User: The target is the Core-binding (CB) domain-containing protein from a Chloroflexota bacterium.

Target sequence: MRGEAISSIRDSATVQAWVSGLREQWGEEPADMRARIAILQRFCAFVEREPDAIIEECSRDVDGGKRIRIKKRRFYSEKIDEFQASVEGDARAQARTGNIVRSFLIHNGIFMQGGVGGQ

Starting minibinder: SRMEKIYKIILELKEKYPKAPAKKFLEEVKKELEGFKLSDEELDEIFIFIRKNINPKLDEDLFNEVFN

Folding the sequences together gives this model.
């Protein structure tokens, strides 16, 4: 049953886009992709949203492109901070957890705020 | 300046390997910058530079895997 839930989330279009983007950057699918998907699933439960819904809330389709909804991006940025602070582990494990969720958003075109002076 | 030299090297490597996967590109950057003995602050600046100017989707985990 636990494996079936992880497999179901992987069928989502936005999760497939995320996995594909990671494959392109790493040169292959990351060896820990199952663990990364499990972290995303926990974040989705934390915010009570499915993966595709998170991306839909953050963007708007206009004439062959996407436009970012800045207030929703900020909302999810703050939720990611809350989520990573809530997980067990030291500060490095918590930061990695948050970066995994940010990676999902980034690979779906939702660029997180704060390039200068960064986290 | 030191960071200007570093950024020039990174941009030249991107021009040399425009289609390489990000992991391979970063490995070449690490190789070319071995002599600089980069600090953690300099690595953070390099990550921000690459994300801003070269690869907006660069995963932080991938960068850390190569450099840390």
């Amino acid at each position: 049953m636990r494996g079936e839930a992880i497999s179901s989330i992987r069928d989502s279009a936005t999760v497939q886009a995320w996995v594909s983007g990671l494959r392109e950057q790493w040169g292959e699918e990351p060896a820990d992709m199952r663990a990364r998907i499990a972290i995303l699933q926990r974040f989705c439960a934390f915010v009570e949203r499915e993966p595709d819904a998170i991306i839909e809330e953050c963007s708007r389709d206009v004439d062959g492109g996407k436009r970012i909804r800045i207030k929703k991006r900020r909302f999810y940025s703050e939720k990611i901070d809350e989520f990573q602070a809530s997980v067990e582990g030291d500060a490095r494990a918590q930061a990695r957890t948050g970066n995994i969720v940010r990676s999902f958003l980034i690979h779906n075109g939702i660029f997180m705020q704060g390039g200068v002076g960064g986290q | 300046s030191r960071m200007e030299k570093i950024y020039k090297i990174i941009l030249e490597l991107k021009e040399k390997y425009p289609k390489a996967p990000a992991k391979k590109f970063l490995e070449e950057v690490k190789k070319e910058l071995e002599g600089f003995k980069l600090s953690d602050e300099e690595l953070d600046e390099i990550f921000i530079f690459i994300r801003k100017n070269i690869n907006p989707k660069l995963d932080e985990d991938l960068f850390n895997e190569v450099f840390n």

All structures and binding outcomes here are computed predictions, not measurements. Does K23L/N55S/D59E/E65Y diminish binding?

Model: Yes, predicted binding is greatly diminished. Originally, binder K23 and N55 hydrogen-bond to target Q25, D59 bonds to target S103, and E65 rests against target W26. The variant cannot be placed reliably, so no single edit takes the blame. The starting design remains the template, the best design so far.

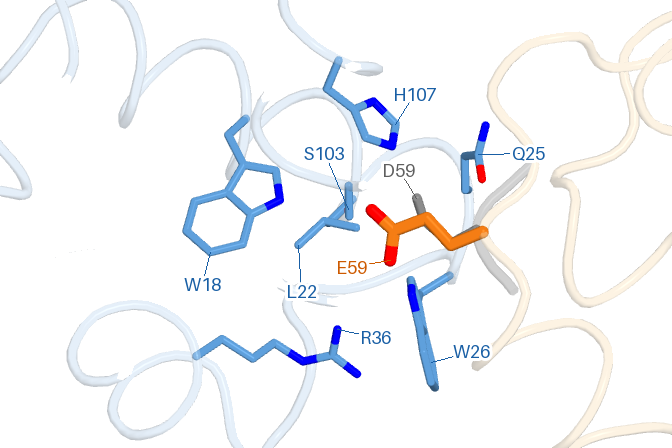
D59E overlaid on the earlier pose, with the old side chain gray, the new one orange, and target residues, including Q25 and S103, blue. Dashes in these pictures mark polar contacts in a single prediction; only those that persist from model to model count as bonds in the text.

User: Would P21A/L58S be a gain or a loss?

Model: A large predicted loss. Binder loop residues P21 and L58 lie against target G27 and graze target Q25, respectively. No dependable pose emerges for the variant; losing proline's rigidity or leucine's bulk may loosen these loops.

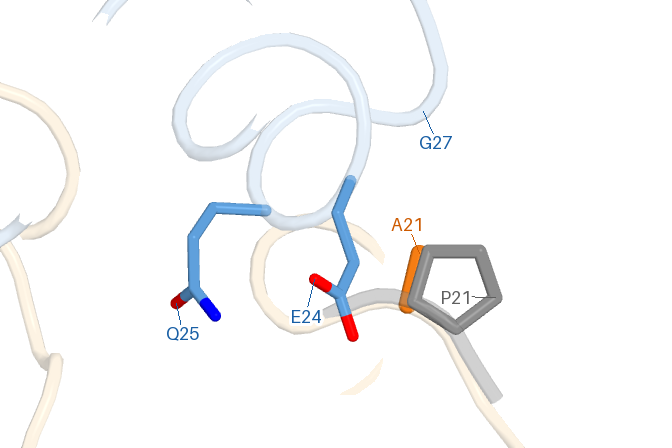
P21A beside target E24, Q25 and G27.

User: Does K52Y/D59Q make the binder less sticky?

Model: No, it is predicted to become much stickier and is the new template. Binder Q59 keeps the hydrogen bond to target S103, exchanging contacts with target L22 and Q25 for I106 and the N99 backbone. On binder helix 3, Y52 skims target G114, where lysine had no steady partner. The pose also shifts, so credit is hard to divide.

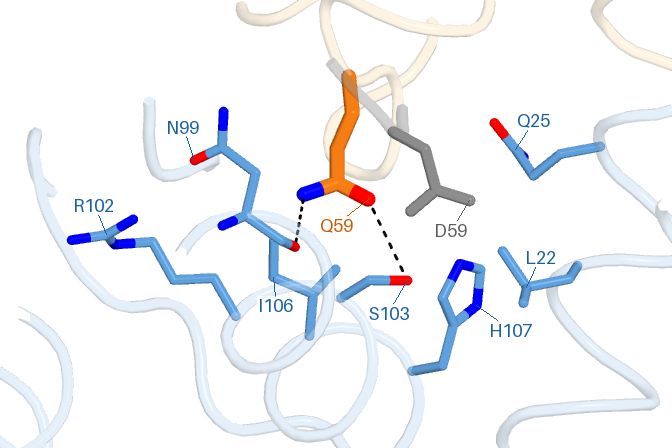
D59Q near target N99, S103 and I106.

User: I need a binder at least as good as the template. Does A22Q/R51Y/Y52H/D61F clear that bar?

Model: No, it is predicted to fall far short, without a reliable pose. In the template, binder A22 bonds to target Q25, and R51 to the target's tail. Phenylalanine cannot keep binder D61's salt bridge with target R36, one plausible cost among several.

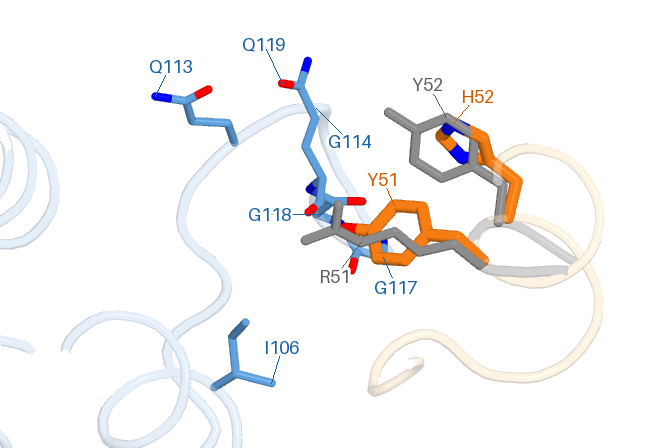
R51Y/Y52H overlaid on the earlier pose, near target G114, G118 and Q119.

User: Should Q59D/E60Y be considered a gain-of-binding variant?

Model: Yes, it gains predicted binding and becomes the template. Binder D59 hydrogen-bonds to target S103 and H107, giving up the N99 backbone. On binder helix 4, Y60 lies against target N99 and Q113, whereas glutamate had no lasting contact. Either the added ring surface or the new polar pairing could help.

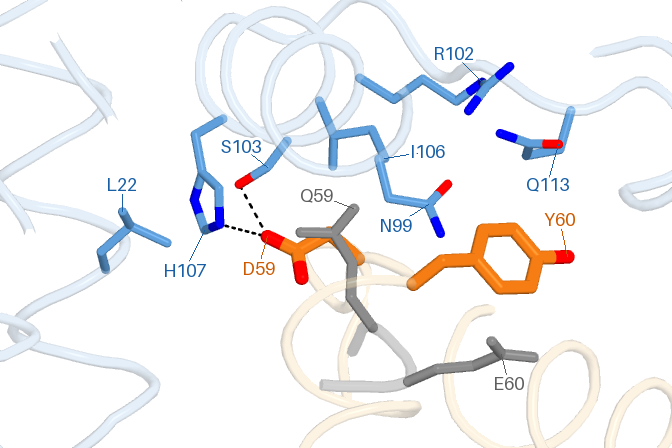
Q59D/E60Y with target N99, S103, H107 and Q113.

User: Is binding diminished with P21Y/L58V?

Model: Yes, sharply, by prediction. Binder Y21 spreads beyond target G27 to Q25 and W26, while V58 loses leucine's faint contacts. The contacts do not explain so large a drop; loop shape may matter.

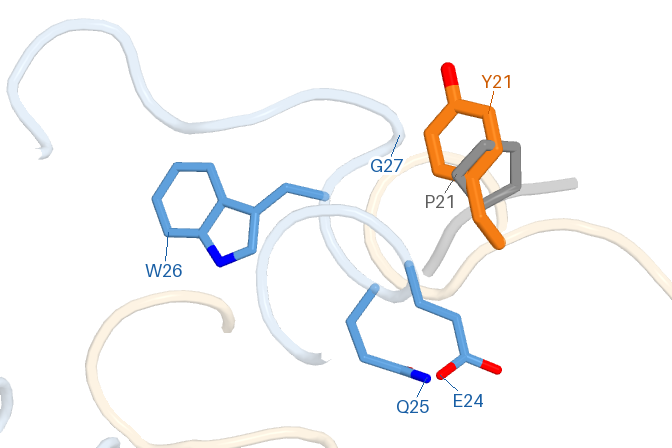
P21Y beside target Q25, W26 and G27.

User: Is K23R/N68Q a gain or a loss?

Model: A large computed loss. Binder R23 adds a hydrogen bond to the target W26 backbone, and position 68 stays unengaged. However, the pose shifts, breaking bonds from binder A22 to target Q25 and binder D59 to target S103, which probably outweighs the addition.

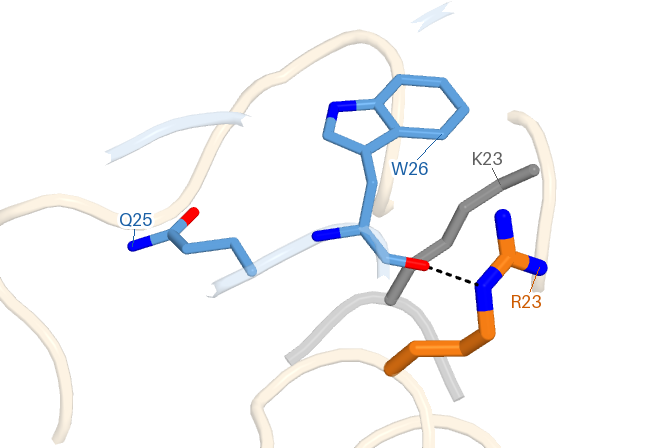
K23R with target Q25 and W26.

User: With P21T/K23I, does the binder become less sticky?

Model: Yes, far less sticky in the prediction. Binder I23 keeps lysine's contacts with target Q25 and W26, but T21 only brushes target G27, where proline sat snugly. Binder Y60 also leaves target Q113. Proline again looks valuable, though no round isolates it.

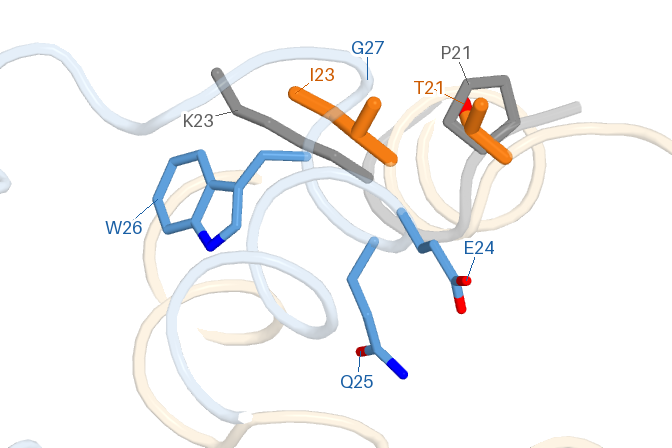
P21T/K23I alongside target E24 through G27.

User: Does E12K/R51A/K57R/E65S at least match the template?

Model: Yes, it is predicted to surpass it, and all four edits carry forward. Binder K57 touched target H107; R57 also lies along target I106 and F111 and bonds to the I106 backbone. Binder A51 trades a bond to the target M112 backbone for contact with target Q113, which binder F47 and Y52 now engage too, perhaps because alanine leaves room. Binder S65 still meets target W26, and position 12 has no steady contact.

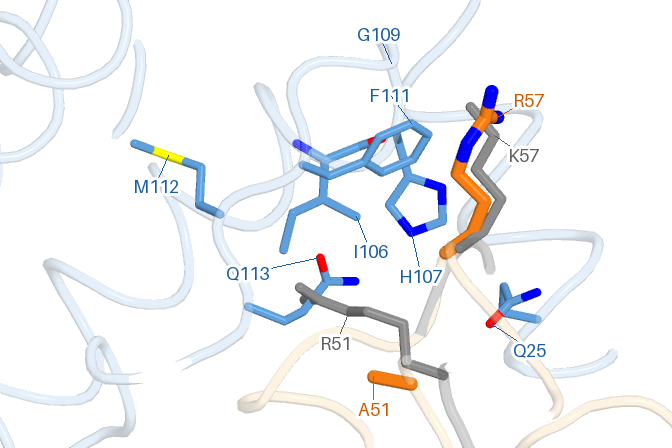
R51A/K57R near target I106, H107, F111 and Q113.

User: Does A22S/L62Y count as a gain-of-binding variant?

Model: No, predicted binding drops steeply, and no trustworthy pose is found. Binder A22 and L62 both nestle against target Q25, with L62 also against target W26. Larger, more polar side chains may not fit there.

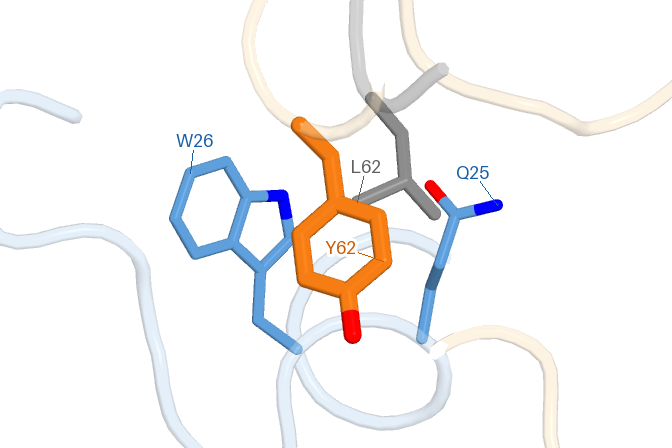
L62Y beside target Q25 and W26.

User: Is binding diminished with K23P/I48L?

Model: Yes, the predicted decline is large. Binder P23 still touches target W26 but loses the backbone hydrogen bond with target Q25. Proline has no amide hydrogen to donate, making it the likelier culprit. Binder L48 turns a glancing contact with target Q113 into a closer one.

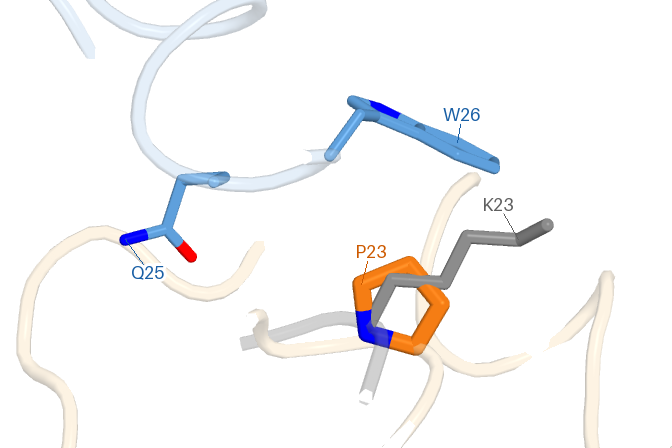
K23P with target Q25 and W26.

User: Would F47N/I48F be a gain or a loss?

Model: A predicted loss. Binder F48 reaches target G115, but N47 gives up the ring's contact with target Q113. Binder A51, Y52 and P56 also lose interactions with that glutamine, suggesting this cluster matters.

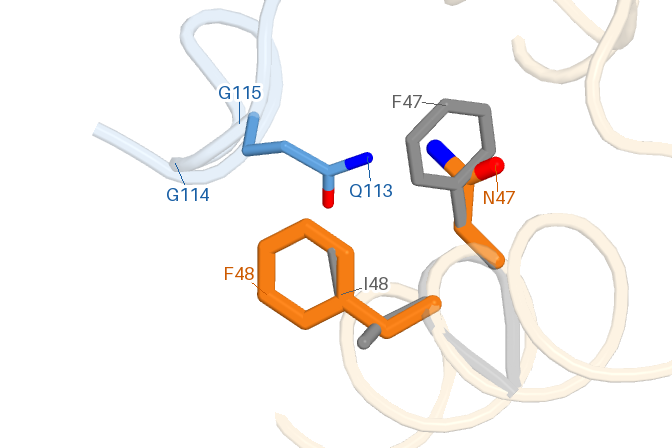
F47N/I48F near target Q113, G114 and G115.

User: Does D59Q/S65W leave the binder less sticky?

Model: Yes, it is expected to be much less sticky, with no credible pose. Binder D59 bonded to target S103 and H107, and S65 touched target W26, where tryptophan might crowd. D59Q accompanied a gain earlier, so S65W or the changed surroundings may be responsible.

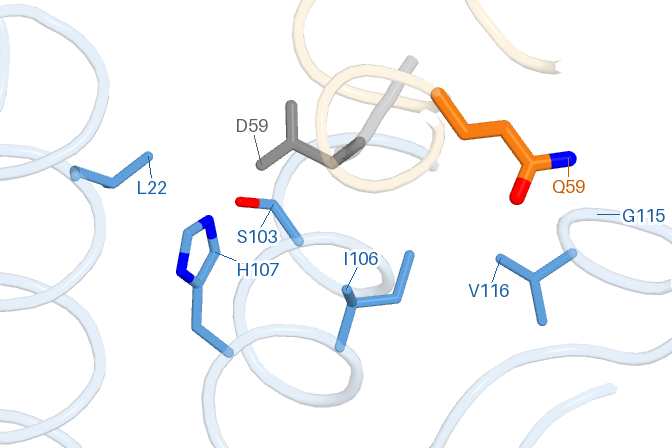
D59Q near target S103, I106 and H107.

User: Is I48M/N55Q at least as good as the template?

Model: Yes, predicted binding roughly matches, though the template stays. Binder M48 reaches target F111, and Q55 touches target Q25 without asparagine's hydrogen bond. New backbone bonds to target Q25 and H107 may offset losses around target Q113.

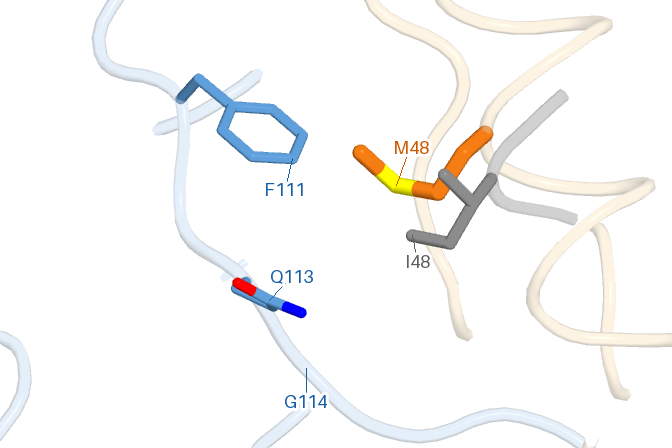
I48M with target F111, Q113 and G114.

User: Is Y52K/R57M/D59S/N68E a gain-of-binding variant?

Model: No, it loses predicted binding. Binder K52, M57 and S59 drop the hydrogen bonds to target Q113, I106, S103 and H107, although M57 preserves arginine's packing. A new salt bridge from binder E68 to target R92 apparently cannot compensate.

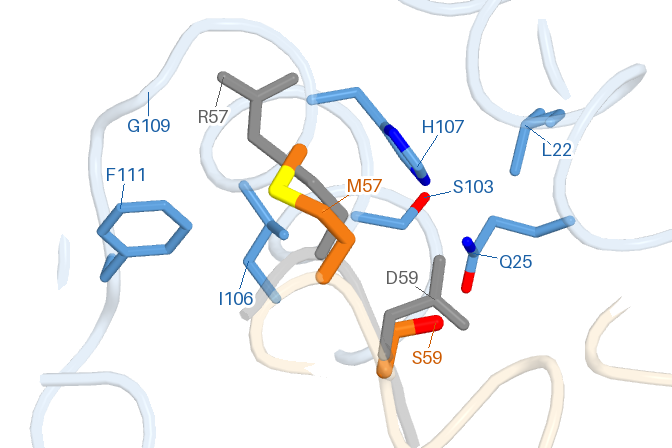
R57M/D59S near target S103, I106, H107 and F111.

User: Does K12E/A51R/Y52K/D61E diminish binding?

Model: Yes, modelled binding is diminished. Binder E61 retains the salt bridges with target R36 and R96, and position 12 remains unengaged. Binder R51 returns to the target M112 backbone and K52 disengages, so a weaker hold on target Q113 is a likely cause.

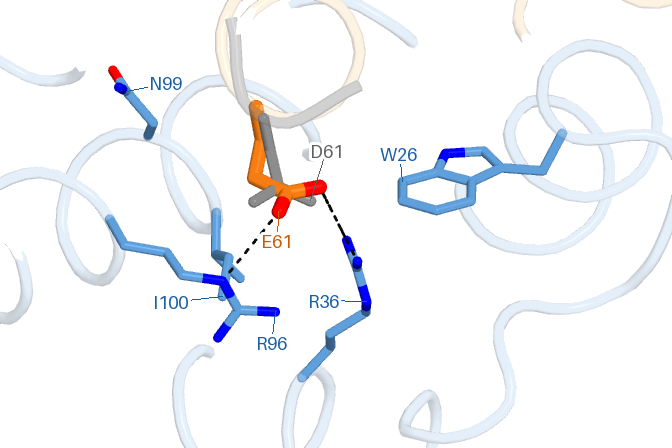
D61E with target W26, R36, R96 and N99.

User: Is N55G/P56L a gain or a loss?

Model: A heavy predicted loss. Binder N55 bonded to target Q25, and P56 made a backbone bond with target Q113; neither replacement holds a contact. Adding glycine while removing proline may make this loop too flexible.

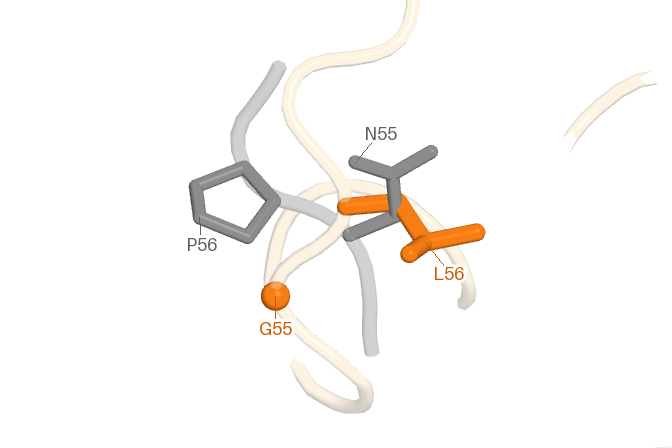
N55G/P56L, with the old binder overlaid on the new pose and no target residue close enough to draw.

User: Does Y52L/L62D make the binder less sticky?

Model: Yes, predicted stickiness falls greatly, and the variant cannot be positioned with confidence. Binder Y52 held target Q113, and L62 covered target Q25 and W26. Aspartate would put a charge against that tryptophan, probably a poor match, though either edit could hurt.

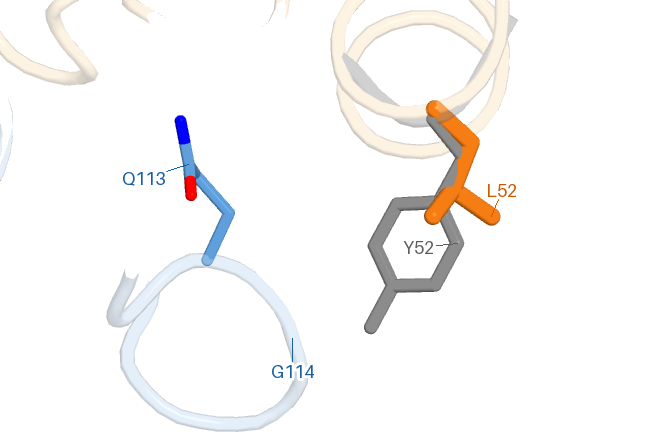
Y52L overlaid on the earlier pose, near target Q113 and G114.

User: Which design is best overall?

Model: The round 9 template, which carries E12K/R51A/K52Y/K57R/E60Y/E65S and is predicted to bind far better than the start.

Its sequence: SRMEKIYKIILKLKEKYPKAPAKKFLEEVKKELEGFKLSDEELDEIFIFIAYNINPRLDYDLFNSVFN

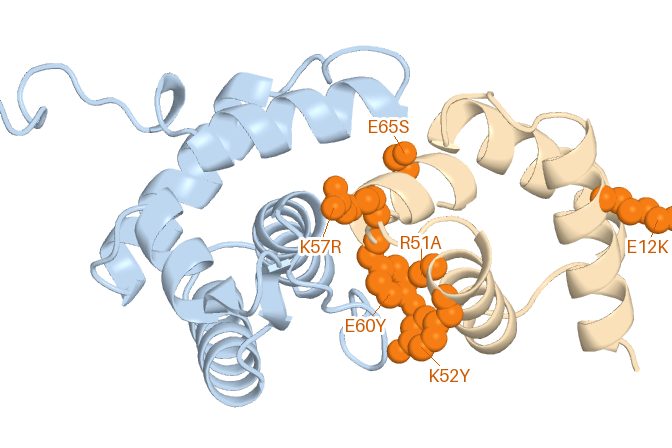
The final complex, with the target pale blue, the binder pale orange and side chains that differ from the start as orange spheres.

User: What does this target want from a binder?

Model: The predictions favor a close fit along target Q25, W26 and G27: proline at binder 21, alanine at 22 and lysine at 23 with their backbone bonds intact, and nonpolar leucine at 62.

They also favor aspartate at binder 59 for target S103 and H107, tyrosine at 60 against target N99, an acid at 61 for target R36 and R96, and arginine at 57 to both pack and hydrogen-bond around target I106. Target Q113 is best surrounded by the binder's aromatic F47 and Y52, small A51, and the backbone of P56 and L58.

They disfavor replacing either loop proline, putting proline at binder 23, placing charge or extra bulk at 62, and adding contacts at the expense of established hydrogen bonds. Because edits always came in groups, each single-position preference is an inference.